# Mutating an antibody Fv against the sulfurtransferase TusA

The starting design was an antibody Fv modelled against TusA from Hyphomicrobiales. Its VL lay across the target's N-terminal stretch and a neighboring helix, while its VH met the adjacent strands and a loop. All structures and binding effects described here were predicted by computation, and none was measured in a lab.

Target sequence: MTDETALDLDLSGLKCPLPVLRTAKALRGLPEGARLRVSCTDPMAAIDIPNLVRETGDRLDATERDGPLLRFTIRRGGAGPDPAG

Starting design: VH: DVQLQESGPSLVKPSQTLSLTCSVTGDSITLAYWSWIRKFPGNRLEYMGYVLYSGSTYYNPSLKSRISITRDTSKNQYYLDLNSVTTEDTATYYCANLGSGYWGQGTLVTVSA VL: DIVLTQSPATLSVTPGNSVSLSCRASQSVLDILHWYQQKSHESPRLLIKFADELESGIPSRFSGSGSGTDFTLSINSVETEDFGMYFCQQSLYIPRTFGGGTKLEIK

Structure prediction before any mutation:
Amino acid sequence: MTDETALDLDLSGLKCPLPVLRTAKALRGLPEGARLRVSCTDPMAAIDIPNLVRETGDRLDATERDGPLLRFTIRRGGAGPDPAG
Amino acid sequence: DVQLQESGPSLVKPSQTLSLTCSVTGDSITLAYWSWIRKFPGNRLEYMGYVLYSGSTYYNPSLKSRISITRDTSKNQYYLDLNSVTTEDTATYYCANLGSGYWGQGTLVTVSA
Amino acid sequence: DIVLTQSPATLSVTPGNSVSLSCRASQSVLDILHWYQQKSHESPRLLIKFADELESGIPSRFSGSGSGTDFTLSINSVETEDFGMYFCQQSLYIPRTFGGGTKLEIK
């Protein structure tokens, strides 16, 4: 129930591997259930971000493209690939 | 290798519309957020909003009823219109992309009778 | 909106001395906090991204630290070219917001 406080991490201009590394770091700092939108302009993010989210066990709720912009909406899950976390 | 440049009038009368142009040159393919930012006397910065390639916009709620940001991709330009200005809109206006760190040089717009 | 409070508003320093500038966020912005320098009659210049990552081409006397709500920009051995305004800026929440700035001036 955090729909009114959208988090919008701006990684535009960053190149591989930085968008993935920064997204992973941000997700680790967010509580379960948080909704993070990540903005990227590196084309590799279209591959790297979905792969990251699958591996962390978070949920990829949306992928959007607007010209050079790629936006990923990610729901922080409690059951990542490391359940001890 | 990306340059942003603001242009437009430096003096606008109260109640009129302030209109500015940002011209973008160089390799701009990585710039997604075509933004306007203003700096008031006293050094307060305010993020005004952005337009995306598709024409989708975001406007700071503080300006929502008065602001319009549009673009012309064929000219590699985007525009700010701020309606119904008052002397409190006197500021230096920048076009910018915060993620990449590119800023225009800024243009001072004075709102005065 | 996320409020970024910078202190002090003005910092007078003799060249050669070191200084620290503070930025406090009204709520956690993780490490998504950036520092800009703006000298008179120039555009803002990105110095530090993500709290502690020095931007390419920026002298190593600049450094950043902090996370969550408390952030510091440090300048080791201030040089005369360093005088000007310094702003912090957060990019986690919409709208993006800036601190009120710290003016670094010669003592």
């Amino acid at each position: 129930m955090t729909d009114e406080t959208a988090l919008d991490l701006d990684l535009s201009g960053l190149k591989c591997p930085l968008p993935v590394l920064r997204t992973a770091k941000a997700l680790r700092g967010l509580p379960e259930g948080a909704r993070l939108r990540v903005s990227c302009t590196d084309p590799m993010a279209a591959i790297d971000i979905p792969n990251l989210v699958r591996e962390t066990g978070d949920r990829l709720d949306a992928t959007e493209r607007d010209g050079p912009l790629l936006r990923f909406t990610i729901r922080r899950g409690g059951a990542g690939p490391d359940p001890a976390g | 290798d990306v340059q942003l440049q603001e242009s437009g009038p430096s003096l606008v009368k109260p109640s009129q519309t302030l209109s500015l142009t940002c011209s973008v040159t160089g390799d701009s393919i990585t710039l997604a957020y075509w933004s306007w930012i203003r700096k008031f006397p006293g050094n307060r910065l305010e993020y005004m909003g952005y337009v995306l390639y598709s024409g989708s916009t975001y406007y700071n709620p503080s300006l929502k009823s008065r602001i319009s940001i549009t673009r012309d991709t064929s000219k590699n330009q985007y525009y700010l219109d701020l309606n119904s200005v008052t002397t409190e809109d006197t500021a230096t206006y920048y076009c910018a992309n915060l993620g990449s760190g590119y800023w225009g040089q800024g243009t001072l717009v004075t709102v005065s009778a | 909106d996320i409020v970024l409070t910078q202190s002090p508003a003005t910092l007078s320093v003799t060249p050669g001395n070191s200084v620290s500038l503070s930025c406090r966020a009204s709520q956690s912005v993780l490490d998504i906090l950036h520092w800009y320098q703006q000298k008179s009659h120039e555009s803002p210049r990105l110095l530090i991204k993500f709290a502690d990552e020095l931007e390419s081409g920026i002298p190593s006397r600049f450094s950043g630290s902090g996370s969550g709500t408390d952030f510091t920009l440090s300048i080791n051995s201030v040089e005369t070219e360093d005088f000007g305004m310094y702003f912090c800026q957060q990019s986690l929440y919409i709208p993006r917001t800036f601190g009120g700035g710290t003016k670094l001036e010669i003592k």

Numbering runs sequentially along each chain, not by an antibody scheme. Binder residues are marked VH or VL, and unmarked residues belong to the target.

CDR-L3 ran alongside L7 and D8, while CDR-L1 and CDR-L2 set acidic side chains against helix residues R22 and K25. CDR-H1 reached D10 and S39, and CDR-H2 covered D66 through L69. Each round tested a pair of mutations on the running best, initially this design.

## Round 1: VH S54V and VL I32T

VH S54 hydrogen-bonded to D66, including through the backbone, and VL I32 packed against L9. The calculation strongly disfavored the pair. No reliable pose emerged, but valine lacks serine's hydroxyl and threonine puts a polar group beside a leucine, so either could have hurt.

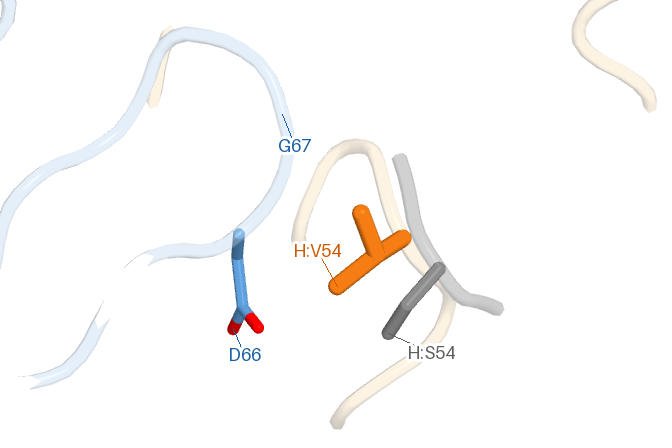
VH S54V near D66 and G67, with the old side chain in gray, the new one in orange and target residues in blue. Throughout, dashed lines are the polar contacts of just the one model drawn; some don't hold up in repeat predictions, and the text doesn't count them.

## Round 2: VL F50Q and VL L92W

VL F50 lay against L11, L14 and R22, while VL L92 touched L7 and shared a backbone hydrogen bond with D8. This variant was predicted to bind far worse, and its placement was uncertain. Glutamine probably covered the leucines poorly, and tryptophan may have crowded the backbone pairing.

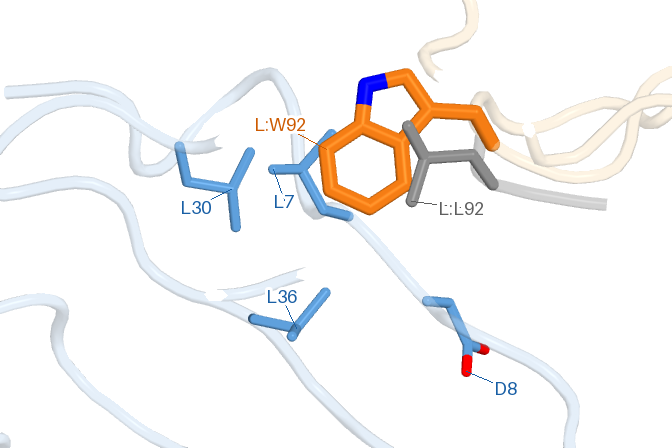
VL L92W overlaid on the earlier pose, near L7, D8, L30 and L36.

## Round 3: VH L52H and VL E53D

VH L52 rested on D66 and L69, and VL E53 formed a salt bridge with R22. Predicted binding fell sharply, with no trustworthy pose. Histidine is a more polar partner for L69, and aspartate keeps the charge but may have been too short to reach R22.

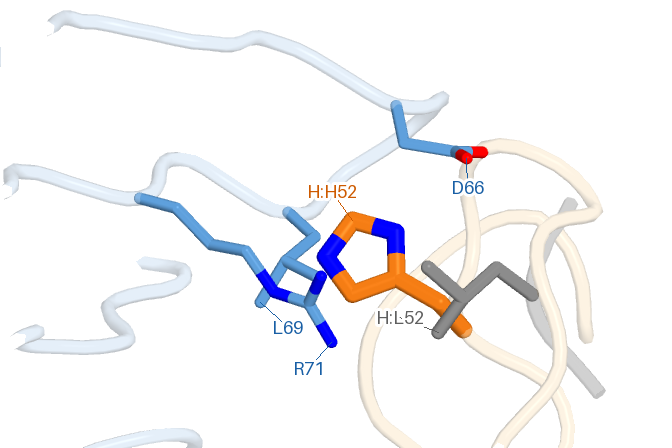
VH L52H overlaid on the earlier pose, beside D66, L69 and R71.

## Round 4: VL L30W and VL R96K

VL L30 packed on the target's A26, G29 and L30. VL R96 held D8 through packing, a salt bridge and a hydrogen bond to its backbone. The calculation had no real preference, so the running best stayed.

The tryptophan traded G29 for L7, and the lysine moved its salt bridge to D10. VL L92 picked up L9, while VH Y53 lost P68. Keeping a hydrophobe and a positive charge plausibly let gains and losses balance.

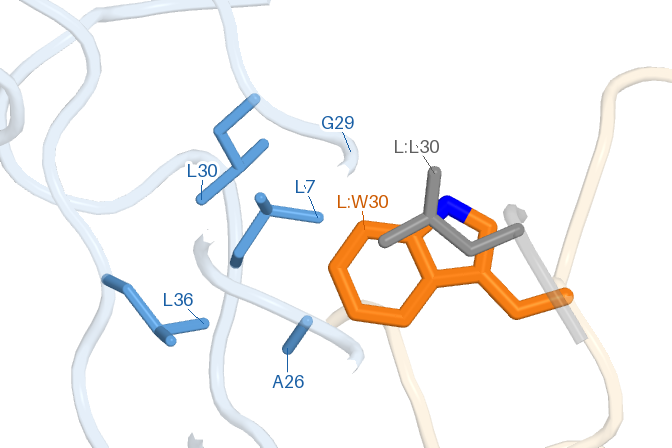
VL L30W among the target's L7, A26, G29, L30 and L36.

## Round 5: VL L30I and VL D31R

VL L30 sat on the helix, and next to it VL D31 formed salt bridges with R22 and K25. These mutations were heavily disfavored by the calculation, which found no convincing pose. Placing arginine against basic residues was the likeliest problem, although isoleucine's branching may also have fitted badly.

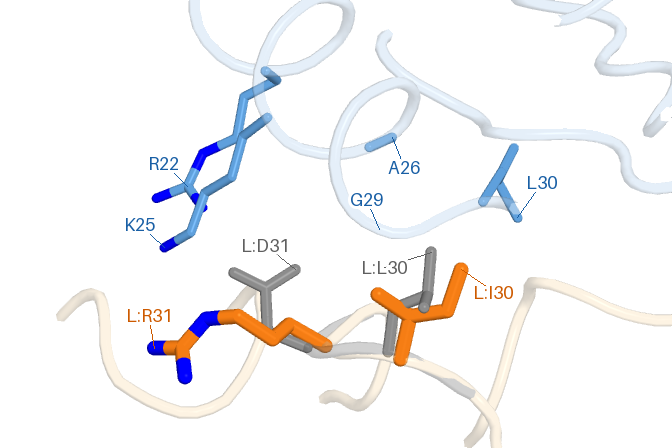
VL L30I and D31R overlaid on the earlier pose, facing R22, K25, A26, G29 and L30.

## Round 6: VH Y33A and VL I94R

VH Y33 packed on D10, S39 and L69 and hydrogen-bonded to S39 and R71. VL I94 leaned on D8. The prediction was for much worse binding, without a dependable pose. Alanine presumably left a gap with no polar group to reach S39, and the arginine may have competed with VL R96 around D8.

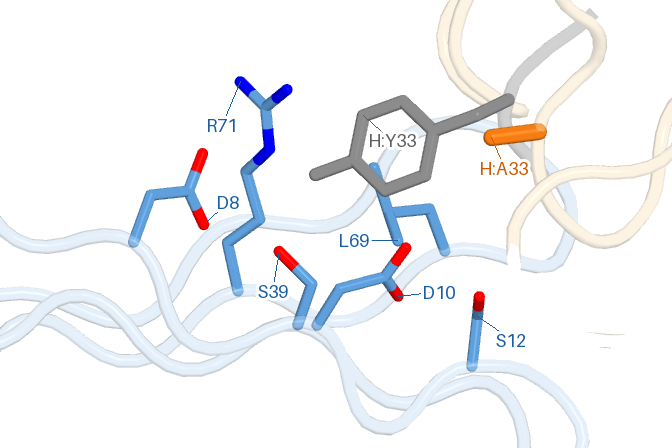
VH Y33A overlaid on the earlier pose, near D8, D10, S39, L69 and R71.

## Round 7: VH L52S and VL S91N

VH L52 covered D66 and L69, whereas VL S91 only grazed D8, L9 and D10. The pair was predicted to bind worse.

The new serine hydrogen-bonded to D66 but gave up the packing, and the asparagine stayed peripheral. Small contacts appeared elsewhere, but VH Y50 and VH Y53 lost their hydrogen bonds to R71 and D66, and VL F50 left L11. A new polar bond apparently could not replace the leucine's nonpolar surface.

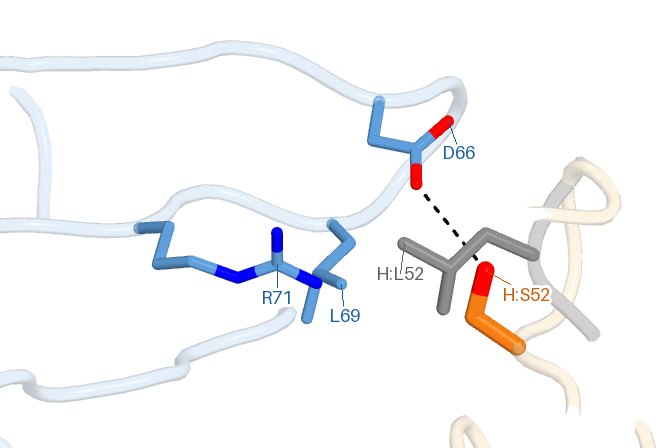
VH L52S beside D66, L69 and R71.

## Round 8: VH Y33K and VL Y93F

VH Y33 spanned D10, S39, L69 and R71, and VL Y93 packed on L7. The calculation favored this variant, which became the running best.

The lysine kept a hydrogen bond to S39 and formed salt bridges with D8 and D10. The phenylalanine kept L7 and added T5. Matching the acidic strand with a positive charge is an appealing explanation, though the mutations were not tested separately.

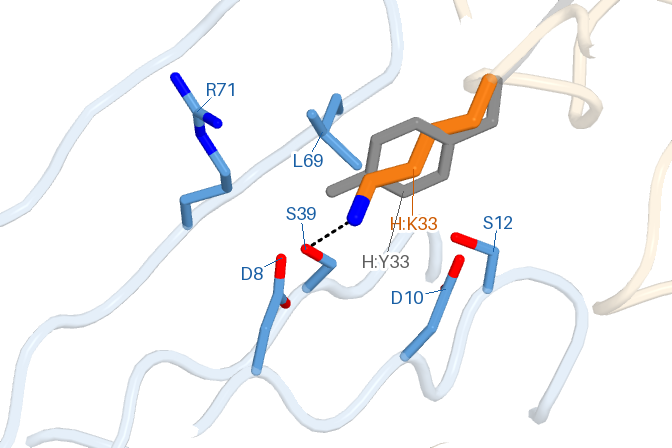
VH Y33K with D8, D10, S39, L69 and R71.

## Round 9: VH S54E and VL I32L

VH S54 was still hydrogen-bonded to D66, and VL I32 still touched L9. Modelled binding was far worse, and no pose could be trusted. Glutamate would be expected to repel D66, and even leucine's small change in shape might have disturbed the fit against L9.

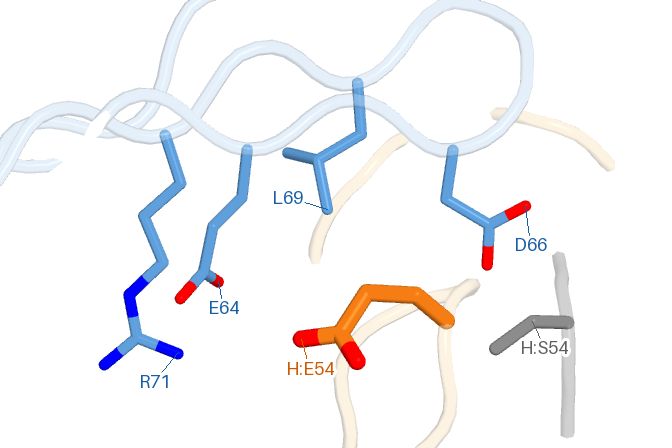
VH S54E near E64, D66, L69 and R71.

## Round 10: VH L52H and VL D31G

VH L52 supplied packing on D66 and L69, and VL D31 paired with R22 and K25. The calculation came down firmly against the variant and could not place it reliably. Glycine removed the charge facing the helix, but histidine had also featured in round 3, so either could have been responsible.

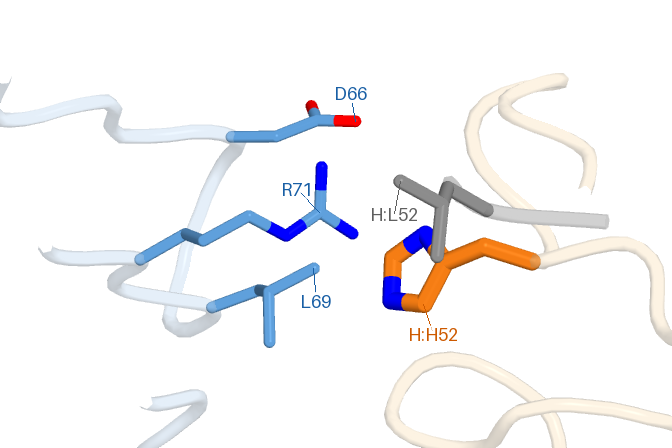
VH L52H with D66, L69 and R71.

## Round 11: VH Y50S and VH L52D

VH Y50 now only brushed D8, R37 and R71, while VH L52 remained on D66 and L69. The result was predicted to bind much worse.

The pose shifted, with the aspartate bridging to R71 and the serine making no lasting contact. New contacts formed with P68, L69 and R37, but VH A32 left L69, and the hydrogen bonds from VH K33 to S39 and VH Y53 to D66 broke. An acid near D66 may have pushed the loop out of position.

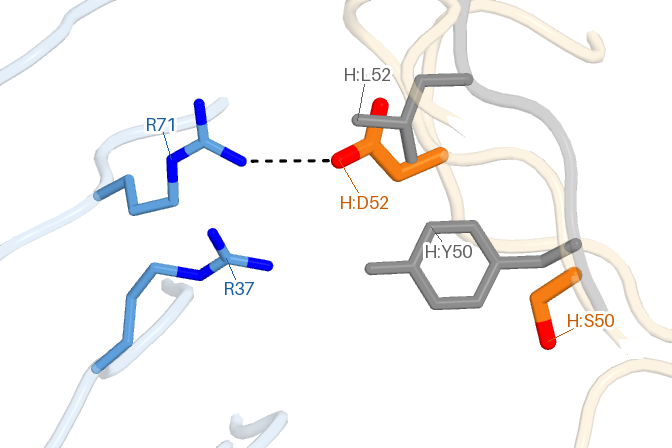
VH L52D and Y50S near R37 and R71, with the old binder overlaid on the new pose.

## Round 12: VH S54E and VL F93M

VH S54 bonded to D66, and VL F93 lay on T5 and L7. This combination was strongly disfavored by the calculation, leaving the pose unresolved. Repulsion between glutamate and D66 would explain both this and round 9, though losing the aromatic ring may have added to it.

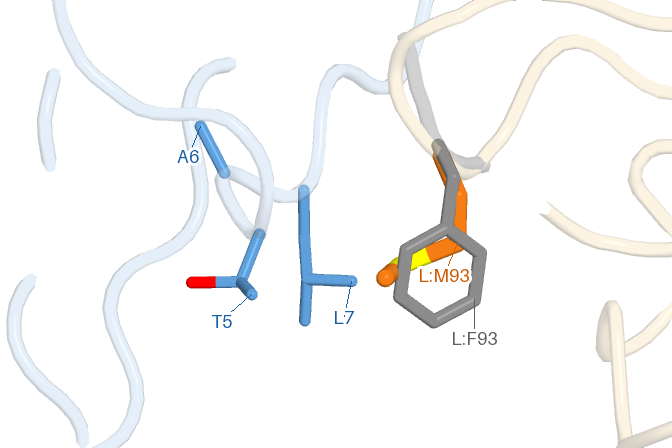
VL F93M near T5, A6 and L7.

## Round 13: VL L30I and VL F50M

VL L30 touched the target's A26, G29 and L30, and VL F50 covered L11, L14 and R22. Binding was predicted to be far worse.

The isoleucine retained only A26, the methionine missed L14, and VL R96 stopped packing on D8. Both replacements were hydrophobic, which suggests that shape and reach mattered too.

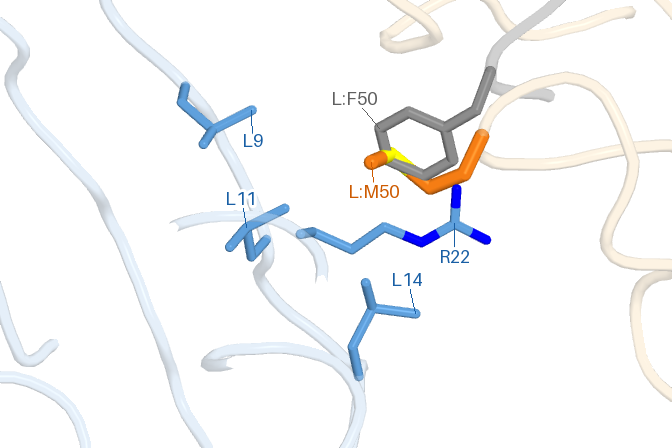
VL F50M beside L9, L11, L14 and R22.

## Round 14: VH T30S and VL I94L

VH T30 hardly reached T41. VL I94 packed on A6 and D8 and now shared a backbone hydrogen bond with A6. The variant was predicted to bind better and took over as the running best.

The serine remained marginal, and the leucine kept the backbone bond and D8 but lost the packing on A6. These contacts do not explain the gain.

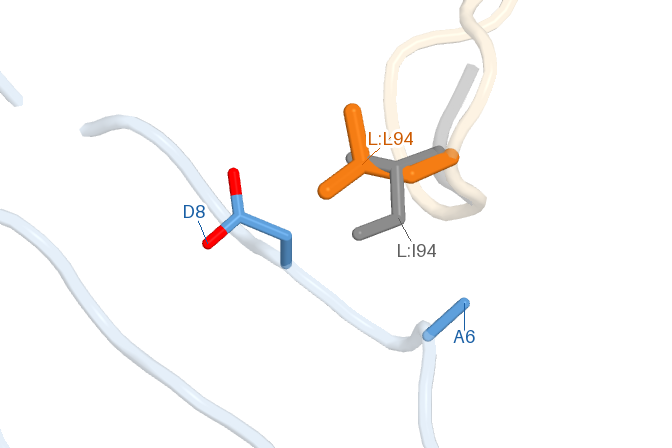
VL I94L next to A6 and D8.

## Round 15: VH Y58N and VL F93Y

VH Y58 had no persistent target contact, and VL F93 rested on L7. Predicted binding was essentially unchanged, and neither mutation was kept.

The asparagine also stayed clear of the target, and the tyrosine still packed on L7. Either ring seemed to serve, which points tentatively to VH K33 as the source of the round 8 gain.

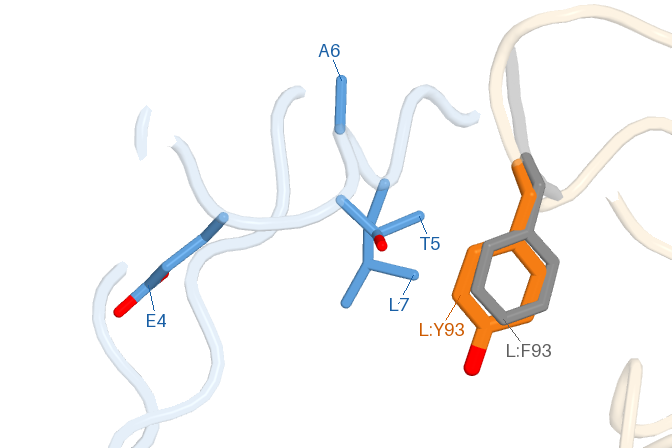
VL F93Y near E4, T5, A6 and L7.

## Round 16: VH G99A and VL S91N

VH G99 skimmed D10, and VL S91 skimmed D8 and L9. The pair was favored by the calculation and became the new running best.

Contacts remained faint, with the alanine near D10 and S12 and the asparagine near D8 and D10. They offer no clear explanation, though alanine might have stiffened CDR-H3. VL S91N had also been in the disfavored round 7 pair, so its own effect remained uncertain.

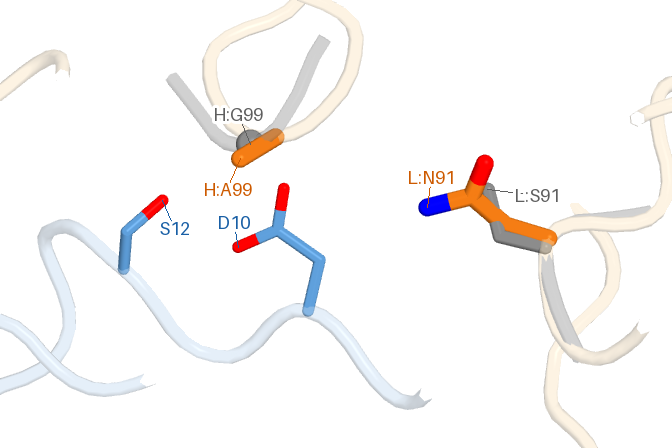
VL S91N and VH G99A near D10 and S12.

## Round 17: VL L92V and VL R96N

VL L92 packed on L7 and paired backbones with D8, which VL R96 also gripped. The calculation predicted much worse binding.

The valine kept the backbone bond but lost L7, and the asparagine had no stable contact. VH K33 regained a salt bridge to D10 that had lapsed, but lost S39, and VH A32 added P68. Shorter side chains and the missing positive charge probably loosened the hold on this strand.

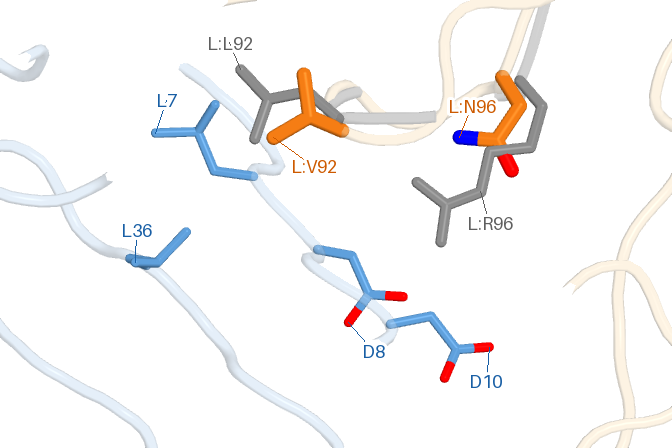
VL L92V and R96N with L7, D8, D10 and L36.

## The final design and what TusA wants

The best design overall came from round 16 and carried VH T30S, Y33K and G99A with VL S91N, Y93F and I94L. It had a confidently modelled interface and was predicted to bind far better than the start.

Final design: VH: DVQLQESGPSLVKPSQTLSLTCSVTGDSISLAKWSWIRKFPGNRLEYMGYVLYSGSTYYNPSLKSRISITRDTSKNQYYLDLNSVTTEDTATYYCANLASGYWGQGTLVTVSA VL: DIVLTQSPATLSVTPGNSVSLSCRASQSVLDILHWYQQKSHESPRLLIKFADELESGIPSRFSGSGSGTDFTLSINSVETEDFGMYFCQQNLFLPRTFGGGTKLEIK

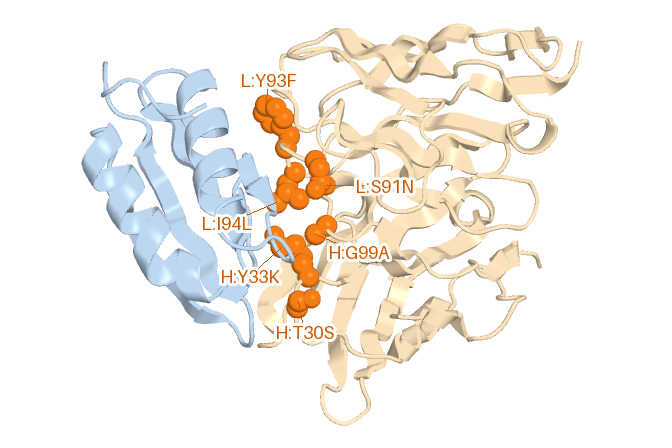
The final complex, with the target in pale blue, the binder in pale orange and side chains that differ from the start as orange spheres.

Because mutations came in pairs, the preferences at each position are inferences. Around D8 and D10, the predictions favored positive charge: lysine at VH 33, and arginine or possibly lysine at VL 96. That did not extend to VL 94, where the favored leucine sat in a stretch of CDR-L3 whose backbone paired with A6 and D8. L7 suited leucine at VL 92 and an aromatic ring at VL 93.

At the helix, the predictions favored keeping VL D31 and VL E53 opposite R22 and K25, flanked by well-fitted hydrophobes: leucine or perhaps tryptophan at VL 30, isoleucine at VL 32 and phenylalanine at VL 50. The D66 to L69 segment suited leucine at VH 52 and a small hydrogen-bonding serine at VH 54.

The changes to avoid, on these predictions, were acids near D66, loss or reversal of the charge at VL 31, polar replacements for VH L52, and short neutral side chains at VH 33 or VL 96.